The target is a bacterial DUF3251 domain-containing protein.

Target sequence: MYRLLYIAAVFGALLLAGCDQSSKVKTLETKVASLEKELADLKQTIELNQFNQMLSGFDKVAYLTPGSDGYSLVKSDLGVLTVSIANIAPYANGSKVTLQFGNLSAATIDGLKAKLEWGAVDKNGMPNNENAKSRDVSFNESLISGSWTNSNVVLEGVPPQELGFVRLRDINHRGIKLRR

Starting binder: SFLEEKRDELIEAGDPELGEQFYELLKLAQKLSPEEQEKALSRLEEKVKYQTSSKKFLDIFQEIADELRKEAKQ

All structures and outcomes here are predictions, not measurements, and real binding may differ.

## Mutant 1

Carrying Leu28Phe/Lys31Arg/Leu44Val, the binder is probably weaker than the starting design. Originally, binder Leu28 and Leu44 both touch Phe51 on a target helix, and binder Lys31 lies against target Glu47. Enlarging one leucine and shrinking the other may spoil that fit, but the mutant cannot be placed reliably.

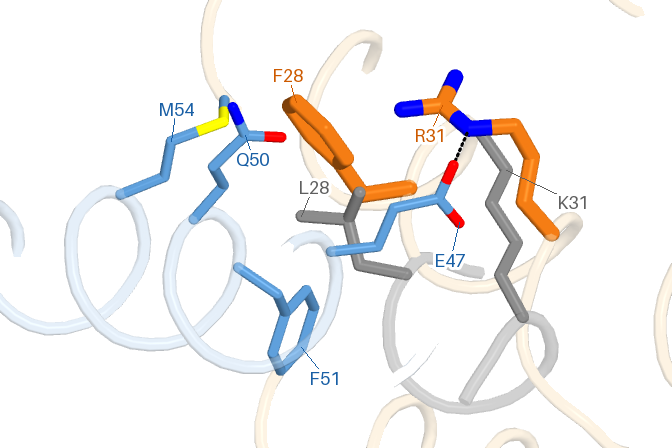
Leu28Phe and Lys31Arg near target Glu47, Gln50, Phe51 and Met54, with old side chains gray, new ones orange and target residues blue. In every panel, a dashed line is a polar contact in that particular model; the text goes by what most predictions agree on, which may be fewer bonds.

## Mutant 2

Our model estimates that Leu18Tyr/Gln21Val/Leu25Gln sharply diminishes binding. All three original residues, on the binder's second helix, contact target Phe58, and Leu25 also reaches target Phe51, Met54 and Leu55. A polar glutamine would suit that greasy patch poorly, although no trustworthy complex emerges to show it.

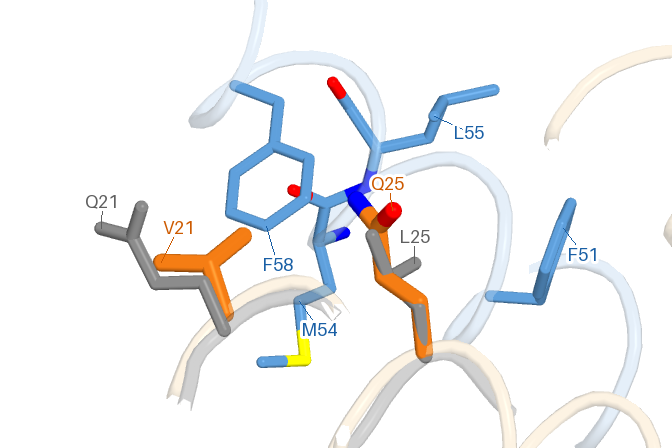
Leu25Gln and Gln21Val overlaid on the earlier pose, beside target Phe51, Met54, Leu55 and Phe58.

## Mutant 3

According to the structural model, Leu32Ala/Ser33Arg/Leu44Tyr greatly decreases binding. In the starting binder, loop residue Leu32 covers target Glu47 and Leu48, while Ser33 hydrogen-bonds to target Gln44. Disturbing this loop or crowding target Phe51 with tyrosine could be responsible; the mutant's placement is too uncertain to say.

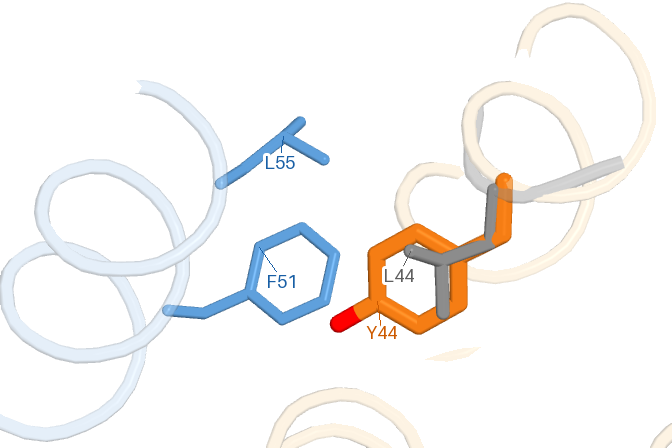
Leu44Tyr overlaid on the earlier pose, beside target Phe51 and Leu55.

## Mutant 4

With Gln21Asn/Leu25Met/Ser54Asn, the binder is probably much stronger, and this becomes the best design so far. Binder Asn21 still touches target Phe58, and flexible, nonpolar Met25 keeps the leucine's hydrophobic partners. Binder residue 54 moves from target Met126 to Thr65.

The binder also shifts, bringing its Glu12 against target Met126 and its Asp15 against target Tyr63 and Phe165. This broader footprint may explain the gain, which cannot be assigned to any one change.

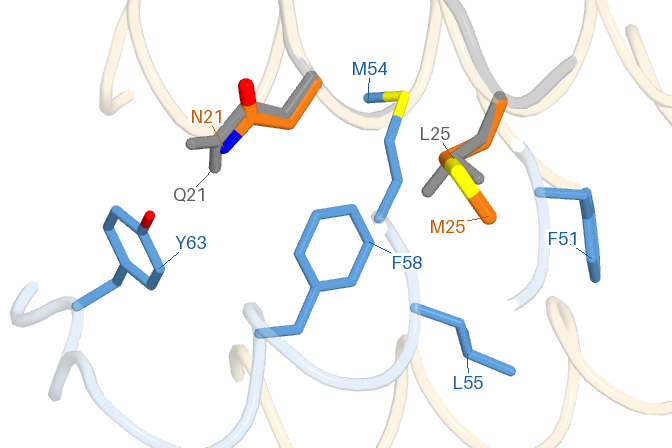
Leu25Met and Gln21Asn near target Phe51, Met54, Leu55, Phe58 and Tyr63, with the old binder overlaid.

## Mutant 5

Our model estimates that Ile11Thr/Leu28Tyr/Gln51His binds far more weakly than the best design so far. Binder His51 touches target Phe58 and Tyr63, but replaces glutamine's hydrogen bonds to target Phe58 and Ser72 with one to Val61. Binder Tyr28 exchanges target Phe51 for Met54, and Thr11 loses a marginal contact. Leaving Phe51 or Ser72 could be costly.

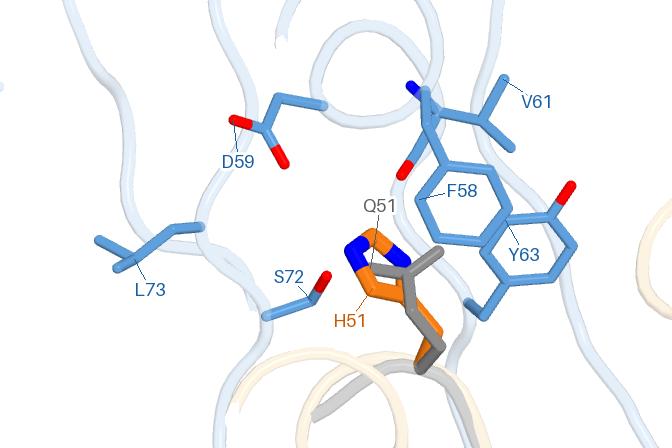
Gln51His near target Phe58, Val61, Tyr63 and Ser72, with the old binder overlaid.

## Mutant 6

The structural model has Ile11Phe/Pro16Glu/Asn54His decreasing binding substantially. Binder Pro16 had nestled against target Pro127, Asn129 and Phe165, and binder Asn54 against target Thr65. None of the new side chains holds a stable contact. The binder shifts, and its Glu12 and Asp15 lose the contacts gained in mutant 4.

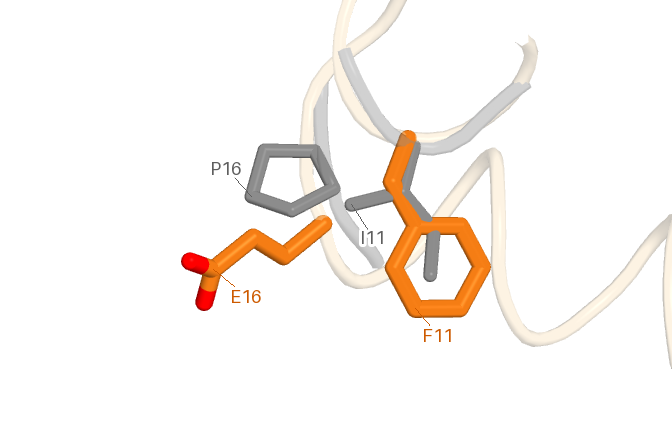
Pro16Glu and Ile11Phe, with the old binder overlaid and no target residue close enough to draw.

## Mutant 7

Carrying Gly14Ile/Arg43Phe/Lys47Ile, the binder is probably much weaker. On its third helix, Arg43 had hydrogen-bonded to target Asn52 and Lys47 formed a salt bridge with target Asp59. Hydrophobic replacements can do neither, and isoleucine may strain the loop at binder Gly14. These remain guesses, since no dependable pose is found.

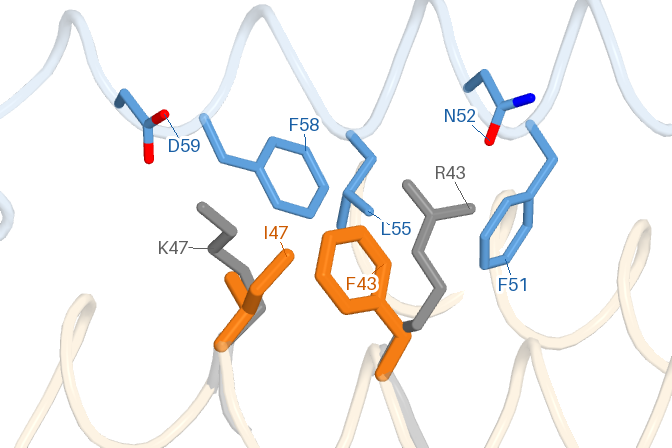
Lys47Ile and Arg43Phe overlaid on the earlier pose, beside target Asn52, Leu55 and Asp59.

## Mutant 8

Our model estimates that Glu17Trp diminishes binding. Early in the binder's second helix, Glu17 hydrogen-bonds to target Tyr63, lies against Arg167 and pairs with Arg169, despite the like charge of target Glu117 nearby. Tryptophan instead touches target Phe58, Tyr63, Met126 and Pro127 in a shifted pose. That nonpolar contact apparently cannot repay the lost polar interactions.

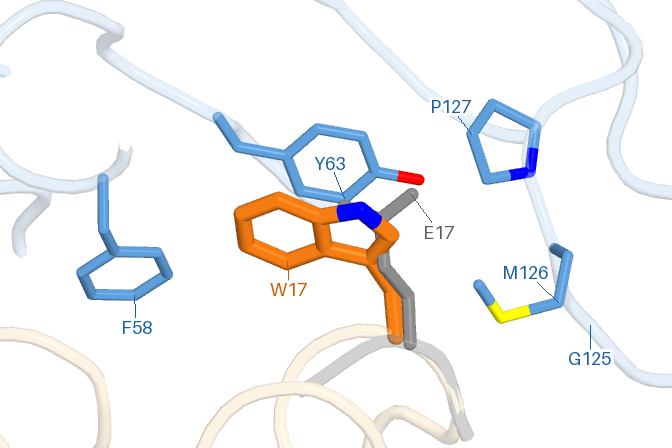
Glu17Trp near target Phe58, Tyr63, Met126 and Pro127, with the old binder overlaid.

## Mutant 9

According to the structural model, Leu28Pro/Lys31Arg/Thr52Ser decreases binding. Binder Arg31 gains a salt bridge with target Glu47, but Pro28 gives up target Gln50 and Phe51 for Glu47 and may distort its own helix. Binder Ser52 no longer grazes target Thr65, and binder Gln51 loses its bond to target Ser72. The losses seem to outweigh the new charge pair.

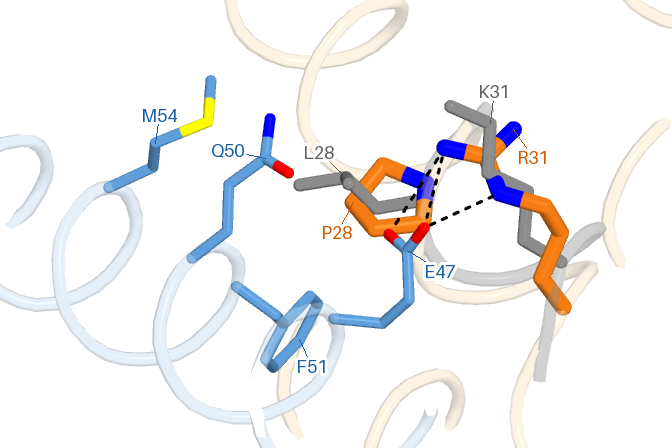
Leu28Pro and Lys31Arg near target Glu47, Gln50, Phe51 and Met54.

## Mutant 10

With Glu17Ala, the binder is probably far weaker. Alanine still touches target Tyr63 but cannot hydrogen-bond to it or pair with Arg169, and binder Asp15 loses target Phe165 and Arg167. Together with the tryptophan result, this suggests the carboxylate matters, with bulk compensating only partly.

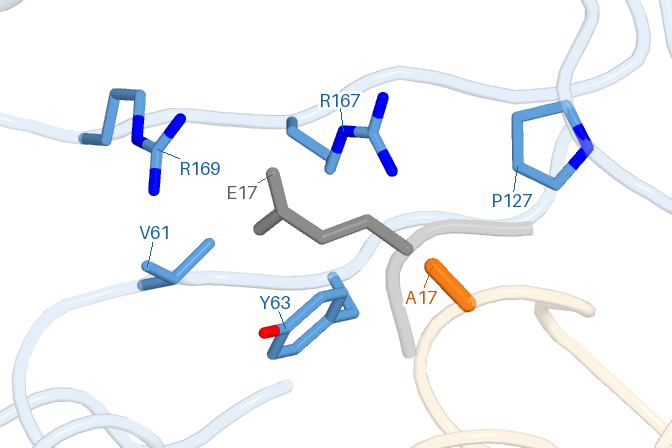
Glu17Ala near target Tyr63, Arg167 and Arg169.

## Mutant 11

Our model estimates that Pro16Ile severely diminishes binding. Though also nonpolar, isoleucine retains none of proline's contacts with target Pro127, Asn129 and Phe165. Binder Asp15 loses target Phe165, and binder Glu17 its hydrogen bond to target Tyr63. Proline's rigid ring probably shapes the start of the second helix, positioning both acidic neighbours.

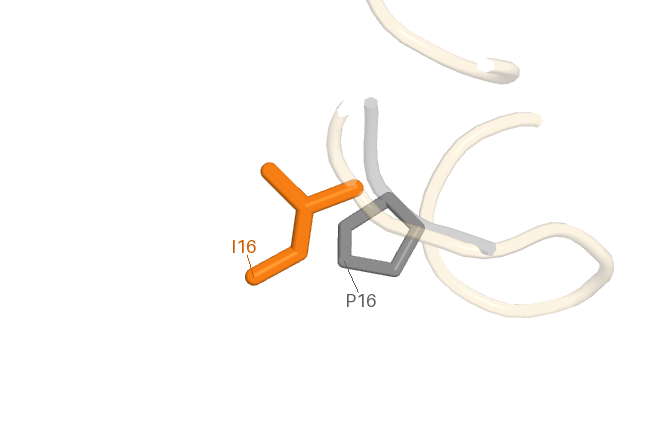
Pro16Ile, with the old binder overlaid and no target residue within drawing range.

## Mutant 12

In the structural model, Leu32Met/Glu36Gln/Ser53Lys greatly decreases binding. Binder Met32 keeps target Leu48 but trades Glu47 for Phe51, Gln36 remains peripheral, and Lys53 loses serine's contact with target Gly70. The binder moves and its Glu12 and Asp15 lose contacts, so the cost may arise far from the changes.

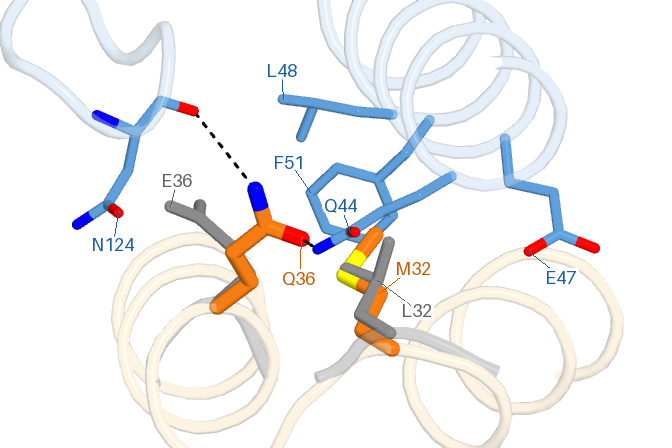
Leu32Met and Glu36Gln near target Gln44, Glu47, Leu48 and Phe51, with the old binder overlaid.

## Mutant 13

Carrying Pro16Leu/Ala29Tyr/Leu32Ser, the binder is probably much weaker. The changes put a large ring where binder Ala29 just reached target Phe51, and a small polar group where binder Leu32 covered target Leu48. The complex cannot be modelled reliably, though mutant 11 suggests that losing the proline could be enough.

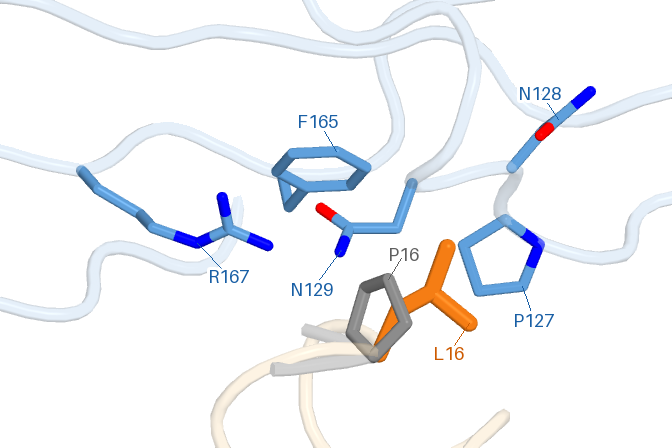
Pro16Leu overlaid on the earlier pose, beside target Pro127, Asn129 and Phe165.

## Mutant 14

Our model estimates that Gln51Ile boosts binding, making this the best design so far. At the end of the binder's third helix, isoleucine forfeits glutamine's hydrogen bond to the target Phe58 backbone. It now touches both target Phe58 and Tyr63 while keeping its backbone bond to Ser72, and binder Leu18 gains contact with Phe58.

An aliphatic side chain seems to suit these aromatic rings. Histidine reached both in mutant 5, but is more polar, lacked the Ser72 bond and came with other changes.

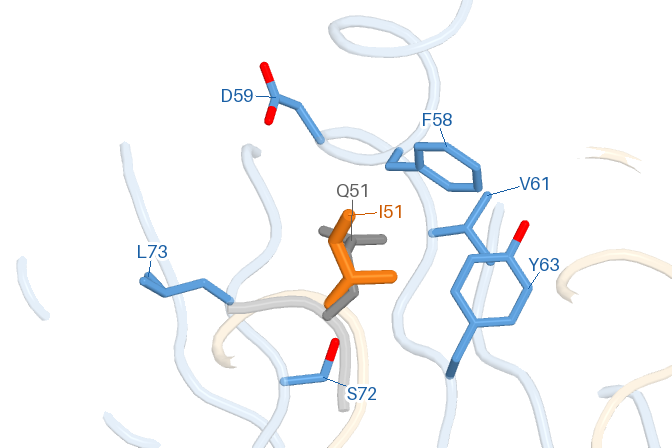
Gln51Ile near target Phe58, Tyr63 and Ser72.

## Mutant 15

According to the structural model, Asn54Gln leaves binding essentially unaffected, so Asn54 stays. Either amide rests against target Thr65, suggesting that this binder loop has room for an extra methylene. A new contact between binder Asn21 and target Met54 brings no evident benefit.

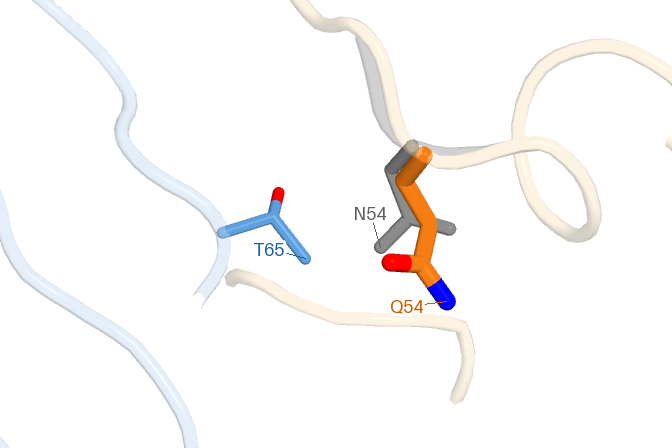
Asn54Gln beside target Thr65.

## Mutant 16

With Ser53Thr, the binder probably performs like the best design so far, which keeps its serine. Threonine preserves the side-chain hydrogen bond to target Ser68 and the contact with Gly70, although a backbone bond to Ser68 disappears. A small hydroxyl-bearing residue appears sufficient against this target loop.

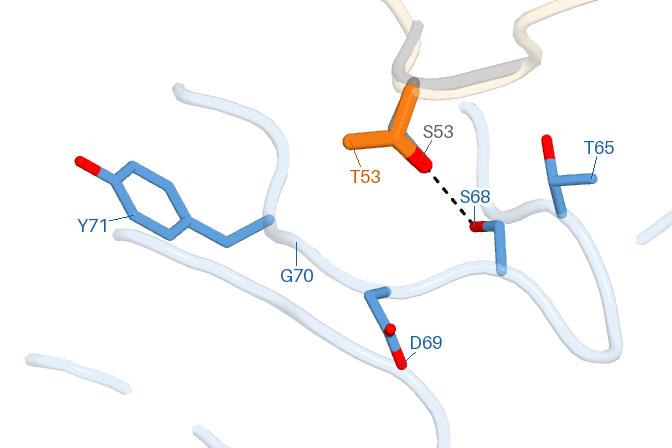
Ser53Thr near target Thr65, Ser68 and Gly70.

## Mutant 17

Our model estimates that Glu24Asp/Glu36Arg/Ser53Tyr strongly diminishes binding. Binder Asp24 and Arg36 keep their respective target partners, Met54 and Gln44. Binder Tyr53 leaves target Ser68 and Gly70 for Thr65, perhaps because it is too large. Binder Asp15 also loses target Phe165, and binder Glu17 loses target Arg167.

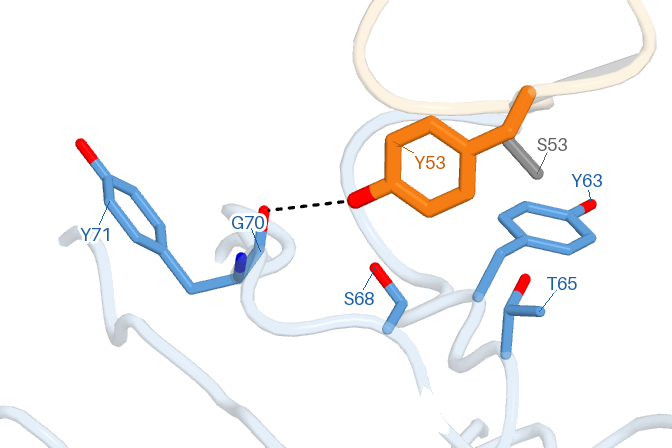
Ser53Tyr near target Thr65, Ser68 and Gly70, with the old binder overlaid.

## Mutant 18

The structural model has Asp15Asn/Leu28Ile/Ala40Ser decreasing binding steeply. Binder Ile28 and Ser40 both still touch target Phe51. Neutral Asn15, however, loses aspartate's salt bridge with target Arg167 and bonds to Thr65 through its backbone, while binder Pro16 and Glu17 shed contacts. The missing charge is a plausible cause, though it is not tested alone.

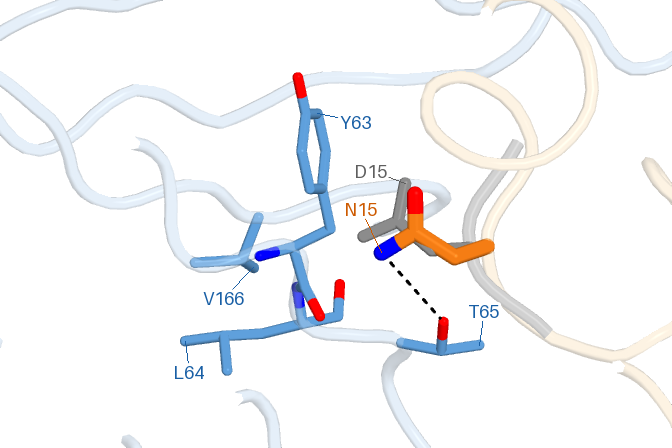
Asp15Asn near target Tyr63 and Thr65, with the old binder overlaid.

## What this target wants

The best design overall is mutant 14, carrying Gln21Asn/Leu25Met/Gln51Ile/Ser54Asn and predicted to bind far better than the starting design.

Final binder: SFLEEKRDELIEAGDPELGENFYEMLKLAQKLSPEEQEKALSRLEEKVKYITSNKKFLDIFQEIADELRKEAKQ

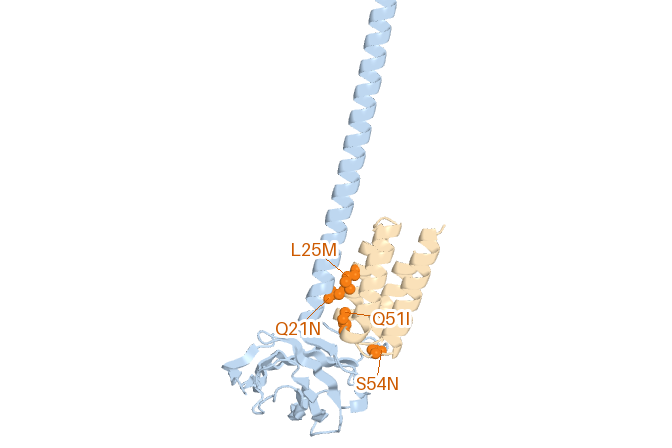
The final complex, with the target pale blue, the binder pale orange and side chains changed from the start as orange spheres.

The predictions favor nonpolar cover for the target's helical Phe51, Met54, Leu55 and Phe58, supplied by binder Leu18, Phe22, Met25, Leu28 and Leu44. They also favor binder Ile51 against target Phe58 and Tyr63.

Beside this patch, they favor the binder's Asp15, Pro16 and Glu17: a rigid proline against target Pro127 and Phe165, flanked by acids that pair with target Arg167 and Arg169. Single changes support the proline and glutamate directly.

At the edges, the modelled interface uses binder Ser33, Arg43 and Lys47 for polar bonds to target Gln44, Asn52 and Asp59. It accepts serine or threonine at binder position 53, and either amide at 54.

Above all, the predictions argue against replacing binder Pro16 or Glu17. More tentatively, since the evidence comes from combined changes, they disfavor neutralizing binder Asp15, making position 25 polar, putting aromatics or proline at 28, removing the basic residues at 43 and 47, or placing a large side chain at 53.